# Reading a nanobody interface, mutant by mutant

The target is a bacterial Trm112 family protein.

Target sequence: MGNQAPISEDLLNILRCPVGVHDKTKGDDPGRLRLVNNLWLVCDDSGYKYPIRDGIPVLLPEEGQKWKDVPESELPSVLPPESN

Starting nanobody binder, numbered sequentially along the chain: QWQLVESGGGLVQAGGSLRLSCTASGFTIINALIGWYRQTAGNEREWVAFISELGRTAYADSVKGRFTISRDNAKNTVYLQMNSLKPEDTAVYYCAAIPLGSLRARRYWGQGTPVTVSS

Predicted complex (target, then binder):
Amino acid sequence: MGNQAPISEDLLNILRCPVGVHDKTKGDDPGRLRLVNNLWLVCDDSGYKYPIRDGIPVLLPEEGQKWKDVPESELPSVLPPESN
Amino acid sequence: QWQLVESGGGLVQAGGSLRLSCTASGFTIINALIGWYRQTAGNEREWVAFISELGRTAYADSVKGRFTISRDNAKNTVYLQMNSLKPEDTAVYYCAAIPLGSLRARRYWGQGTPVTVSS
């Protein structure tokens, strides 16, 4: 039912997409991330999406690229949990 | 081995200032998120400040305007400048890092540096 937020709002507000942050055509502050389903960080500027694993955002370009063409509504709702 | 070492803690009177350092070894902070946390006896660690790999900062409400986080990538070090200290700032201060440009995306903690603010 209610999952805890995996990262604080203060951390979310300073994180940026490692790809989208460089896109000057997207305004003064490109690469902002939204938290989706308490599991995904979504960059509207790049289309990249990044999972959060055990409270750690996986902000790697290759990880985001895997999900670039997957619509946000189709992102998996479950990631494999880390053992322990 | 990847390590974070905090330093600069000590005893200071209320209204005083201290500058804490957090130096990384075994990895570079250039692509890392760094946070400062603090903990009093018997309590969970409380977040104090973050600095992103791009230099963006955020602060807990209890320290805004008094504390400043900064980074010196050439020295592989993050600082916490603490001004206008109050007795409620007394705690063990820890830094933590998440290297973002590494396939080892996990959080690292230092061993802490104690700060005591006397009234």

Every structure and effect described here comes from computational modelling of the complex, not from measurement.

## A105Y

The binder's A105, in CDR3, lightly touches target I56. What happens when this small side chain becomes a tyrosine?

Prediction: The mutation is predicted to weaken binding, so the starting sequence remains the working design. The mutant cannot be placed reliably on the target, perhaps because there is little room for a ring beside I56.

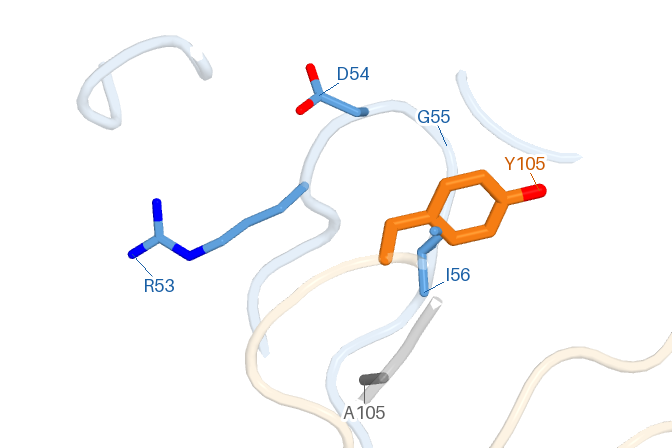
A105Y overlaid on the earlier pose near target R53, D54, G55 and I56, with the old side chain gray, the new one orange and target residues blue. Throughout, dashed lines are the polar contacts of just the one model drawn; a bond that most other predictions lack is treated as absent in the text.

## L100E + A105W

In CDR3, L100 rests against target L59, while A105 grazes target I56. How do a glutamate and a tryptophan fare here?

Prediction: Predicted binding is reduced, and no dependable pose emerges. Either a charge against a nonpolar surface or the bulk of tryptophan could be responsible.

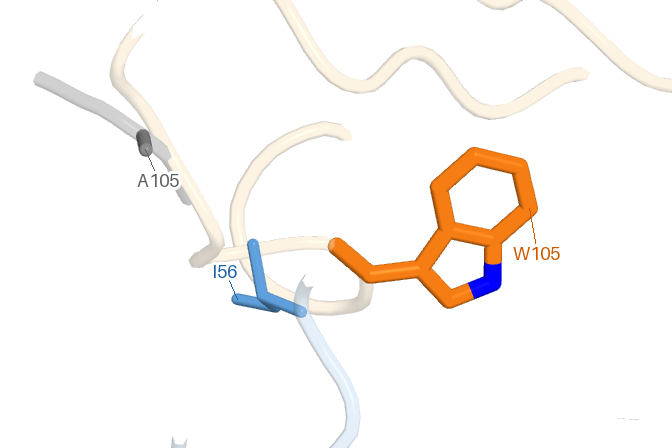
A105W overlaid on the earlier pose beside target I56.

## L100F + R106Q

Phenylalanine keeps binder position 100, which meets target L59, hydrophobic. What if it comes with glutamine in place of R106, a CDR3 residue that brushes target I56?

Prediction: This mutant is predicted to bind worse, and its contacts are uncertain. A flat ring may fit less well than branched leucine, though the lost arginine could also matter.

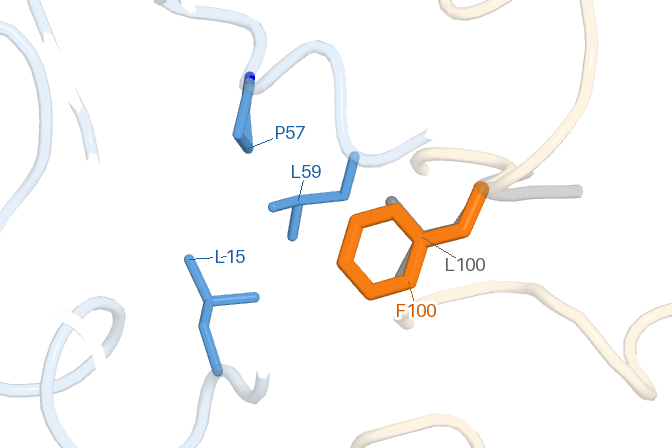
L100F overlaid on the earlier pose near target L15, P57 and L59.

## I51Y + R56Y

In CDR2, I51 has no steady target contact. Binder R56 lies against target I14 and the like-charged R16, and forms a salt bridge with target D29. What does tyrosine do at both positions?

Prediction: The pair is predicted to be harmful, leaving the binding arrangement unresolved. Losing the salt bridge may outweigh any relief of charge repulsion, or Y51 may disturb the nanobody itself.

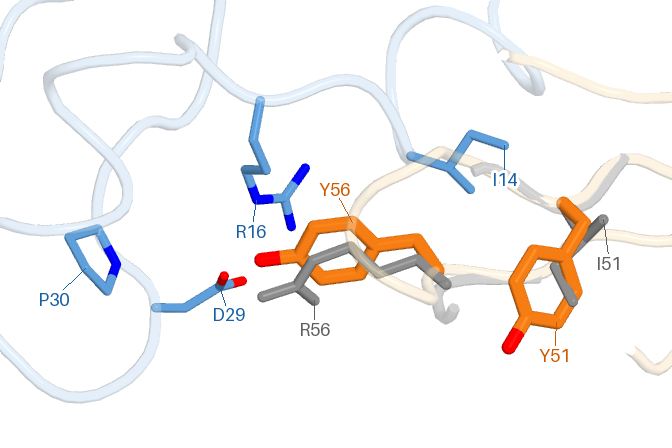
I51Y + R56Y overlaid on the earlier pose, with target I14, R16, D29 and P30.

## P99D + L103R

Within CDR3, P99 makes no consistent target contact, and L103 only skims target L60 and E62. What follows from making both positions charged?

Prediction: The pair is predicted to strengthen binding, and this mutant becomes the working design. R103 packs against target L60 and forms a salt bridge with target E62, while binder L33 shifts from target L15 to L11. Arginine's long stem and positive tip plausibly suit this mixed nonpolar and acidic patch. D99 still lacks a steady contact, but could contribute through loop shape.

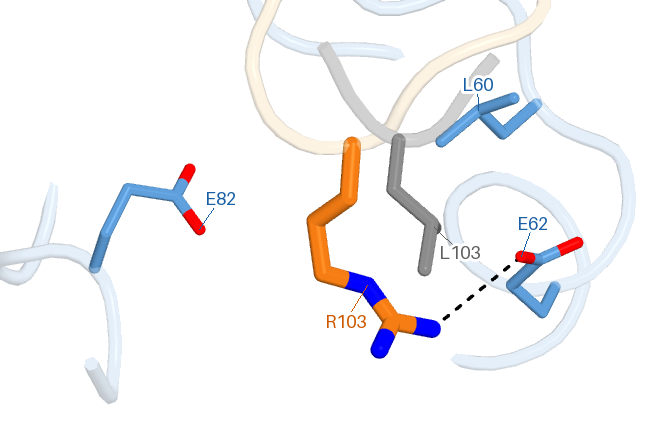
L103R with target L60, E62 and E82.

## A58W

In the working design, A58 of CDR2 sits against D10 in a target helix. How does the much larger tryptophan compare?

Prediction: It is predicted to be strongly deleterious, with no reliable placement of the binder. Since this mutation comes alone, it suggests that space against the helix is tight.

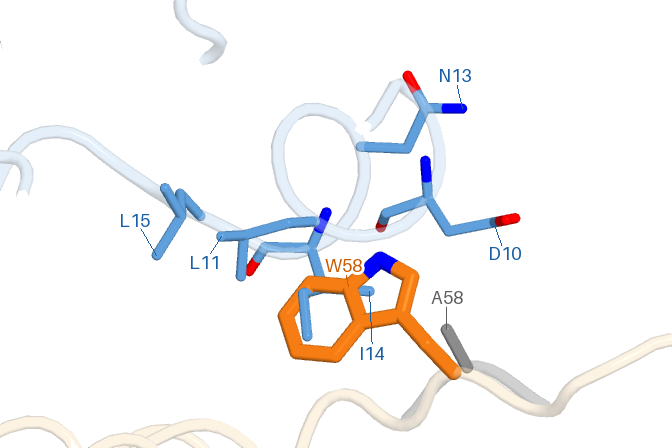
A58W overlaid on the earlier pose near target D10, L11 and I14.

## L100F + R104S

Binder L100 now makes glancing contact with target L15, P57, L59 and L60. Also in CDR3, R104 just reaches target N84. What do phenylalanine and serine bring?

Prediction: Predicted binding is greatly reduced, and the new contacts cannot be assigned. Both mutants containing F100 fare poorly, hinting at a shape mismatch, but neither isolates it.

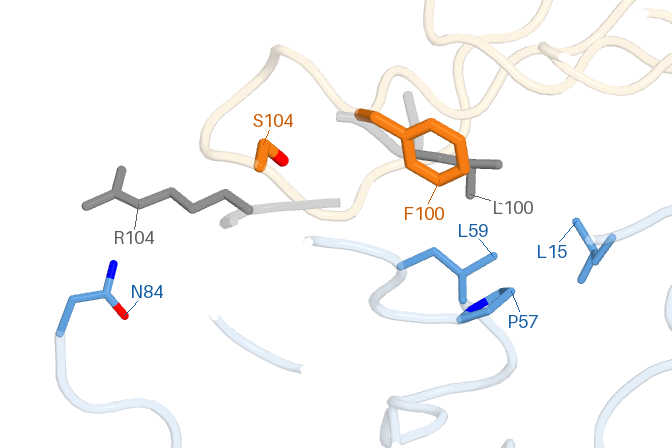
L100F + R104S overlaid on the earlier pose, with target L15, P57, L59 and N84.

## L33D + R104Y

L33 in CDR1 leans on target L11, and binder R104 grazes target N84. How does the interface respond to aspartate and tyrosine?

Prediction: The mutant is predicted to bind far worse and has no trustworthy pose. Burying aspartate against a leucine would strip water from its charge without offering a partner, although R104Y may share the blame.

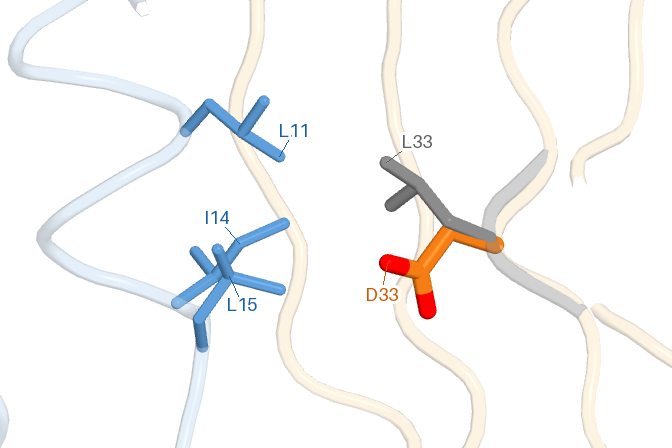
L33D overlaid on the earlier pose near target L11, I14 and L15.

## F50R + L100P

F50 in CDR2 covers target L11 and I14, while binder L100 lightly meets the patch around target L59. What if they become arginine and proline?

Prediction: Together they are predicted to weaken binding sharply, and the complex is poorly defined. Arginine probably suits the helix's hydrophobic face badly. Proline, which restricts the backbone and lacks an amide hydrogen, may also distort CDR3.

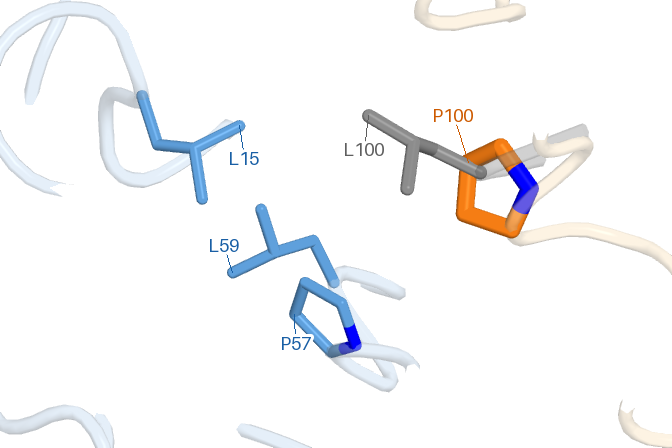
L100P overlaid on the earlier pose near target L15, P57 and L59.

## S102T + A105V

The CDR3 residues S102 and A105 brush target L60 and I56, respectively. What is the effect of a modest enlargement at each?

Prediction: The combination is predicted to be very harmful, with no clear binding geometry. Threonine and valine both branch next to the backbone, so either might strain or crowd the loop.

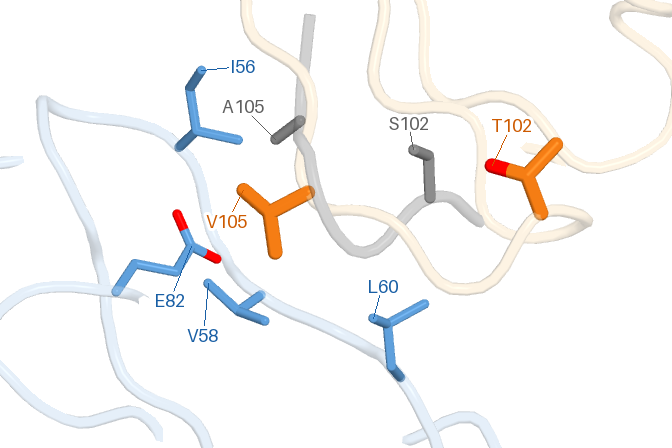
S102T + A105V with target I56, V58, L60 and E82.

## I98E + R104Q

In CDR3, I98 has a faint contact with target I56, as R104 does with target N84. How do glutamate and glutamine perform?

Prediction: Predicted binding is much reduced, and the mutant's placement is uncertain. Both mutations make the loop more negative, which may be unwelcome on an acidic target, and glutamate is a poor partner for isoleucine.

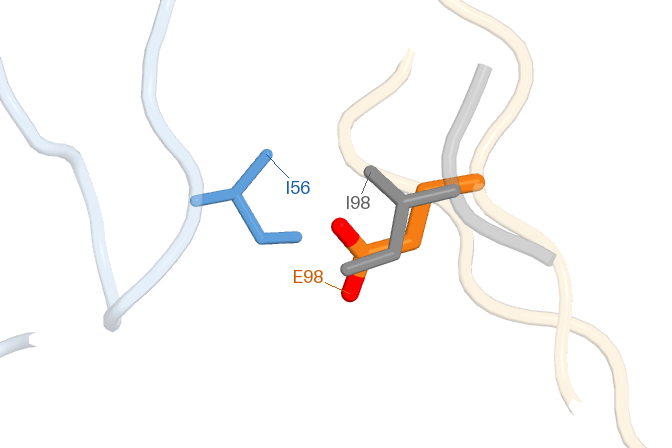
I98E overlaid on the earlier pose beside target I56.

## R56H

Binder R56 lies along target I14 and R16 and pairs with target D29. What happens when histidine replaces it and nothing else changes?

Prediction: The mutation is predicted to be highly deleterious, and no convincing pose is found. Histidine is shorter and mostly uncharged, so, like tyrosine earlier, it probably cannot replace the salt bridge.

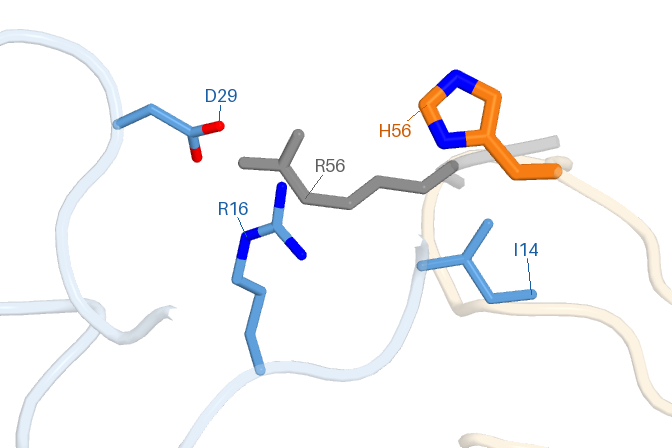
R56H with target I14, R16 and D29.

## L54Y

L54 in CDR2 rests on target R16. How does a tyrosine compare?

Prediction: The mutant is predicted to bind worse. Y54 packs against target V21 instead, and binder S52 loses contact with target I14. The larger ring may shift how CDR2 sits.

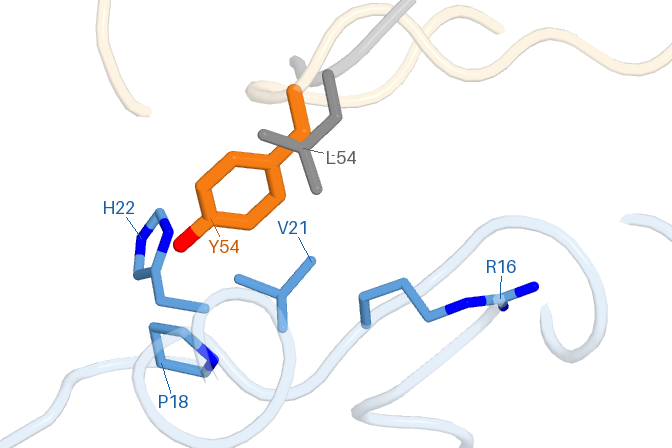
L54Y with target R16, P18, V21 and H22.

## G101H

G101 in CDR3 has only a marginal contact with target L60. What comes of giving it a histidine side chain?

Prediction: Predicted binding is improved, and G101H joins the working design. H101 packs against target L59. Binder L100 now presses on target P57 and makes a backbone-to-backbone hydrogen bond with target L59, while binder R103 gains a salt bridge to target E63. The ring appears to fill unused space and help seat the surrounding loop.

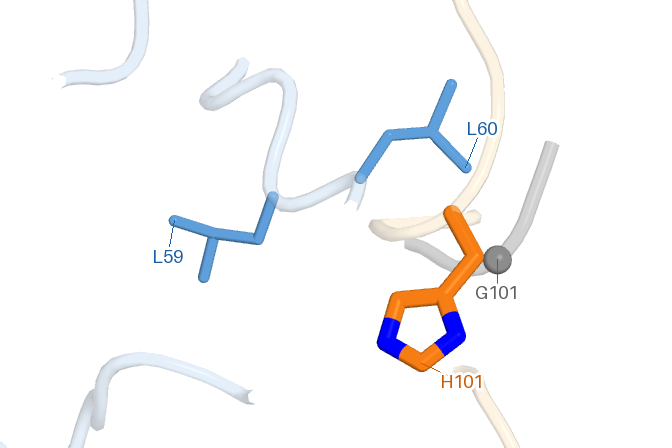
G101H with target L59 and L60.

## S52I + S102N

S52 in CDR2 skims target I14, and S102 in CDR3 skims target V58 and L60. What if these serines become isoleucine and asparagine?

Prediction: The pair is predicted to weaken binding severely, leaving no reliable contacts to inspect. One or both sites may need a small side chain.

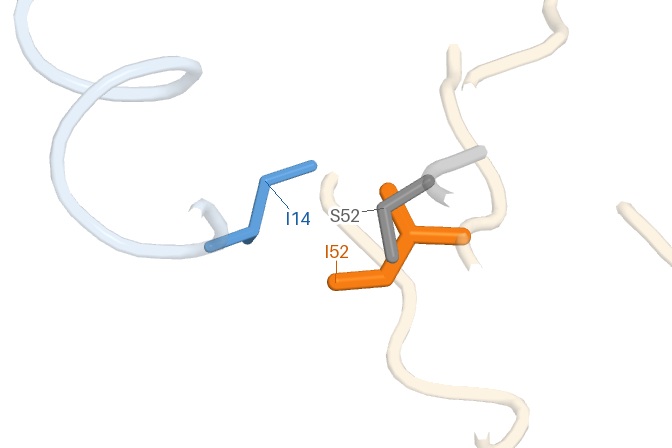
S52I beside target I14.

## S52N + L54Y

Binder S52 lightly touches target I14, and binder L54 lies against target R16. How does CDR2 fare with asparagine and tyrosine together?

Prediction: This mutant is predicted to bind much worse. N52 packs against target I14 and hydrogen-bonds to its backbone, and Y54 meets target R16 and V21, while binder R103 loses its packing with target E82. These contacts do not readily explain so large a drop.

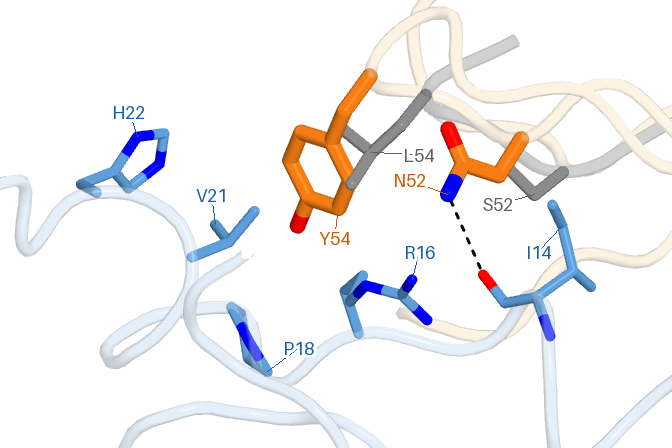
S52N + L54Y with target I14, R16, P18, V21 and H22.

## I98F + H101Y

In the working design's CDR3, I98 sits against target I56 and H101 against target L59. What do phenylalanine and tyrosine do in their place?

Prediction: The pair is predicted to be strongly beneficial and is carried forward. F98 keeps the contact with target I56, and Y101 spans target L59 and L60. Binder A58 gains packing with target I14, and binder R107 a salt bridge with target D54, while binder A105 loses its packing with target I56. The larger aromatic side chains probably cover this hydrophobic loop more fully, though neither can be credited separately.

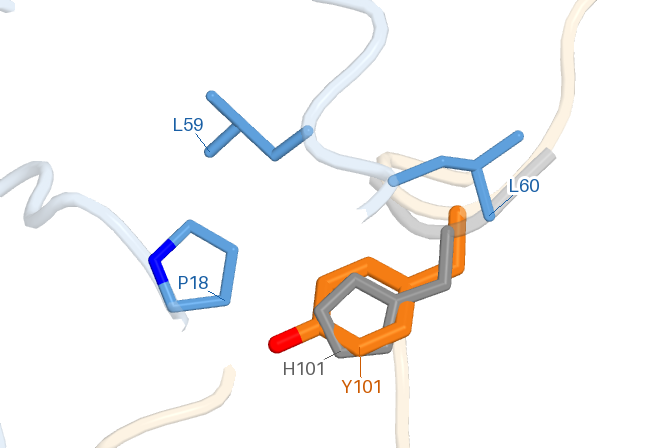
H101Y with target P18, L59 and L60.

## The resulting design

The best design of the series carries I98F + P99D + G101Y + L103R. Its interface is modelled with confidence, and it is predicted to bind far better than the start.

Final sequence: QWQLVESGGGLVQAGGSLRLSCTASGFTIINALIGWYRQTAGNEREWVAFISELGRTAYADSVKGRFTISRDNAKNTVYLQMNSLKPEDTAVYYCAAFDLYSRRARRYWGQGTPVTVSS

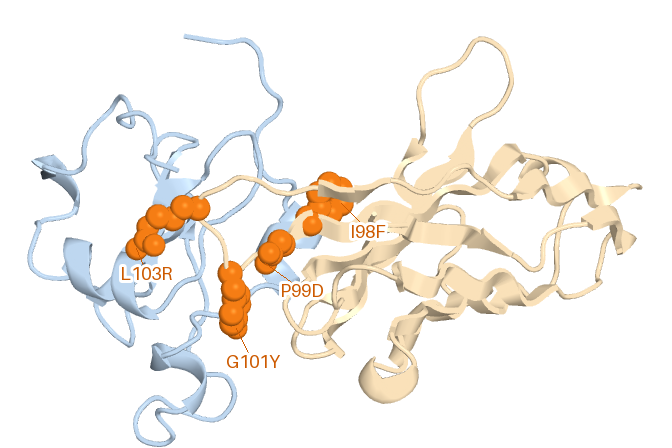
The whole final complex, with the target pale blue, the binder pale orange and side chains that differ from the start as orange spheres.

## What this target wants from a binder

The predictions favor hydrophobic cover for two target patches. The loop from I56 to L60 takes the binder's aromatic F98 and Y101, with L100 adding packing and a backbone hydrogen bond. The target helix bearing D10, L11 and I14 is met by binder L33, W47 and F50, alongside the small S52 and A58.

Around these patches, the models favor arginines that reach acidic residues: binder R56 pairs with target D29, R103 with target E63 and E82, and R107 with target D54.

The clearest things to avoid, each isolated by a single mutation, are tryptophan at binder position 58, histidine at 56 and tyrosine at 54. Paired mutations argue more tentatively against charges at 33, 50, 98 or 100, larger residues at 52, 102 or 105, and replacing L100 or R104. A light contact does not by itself mean spare room: predicted binding improves with a ring at 101, but falls in every mutant that enlarges 52, 102 or 105.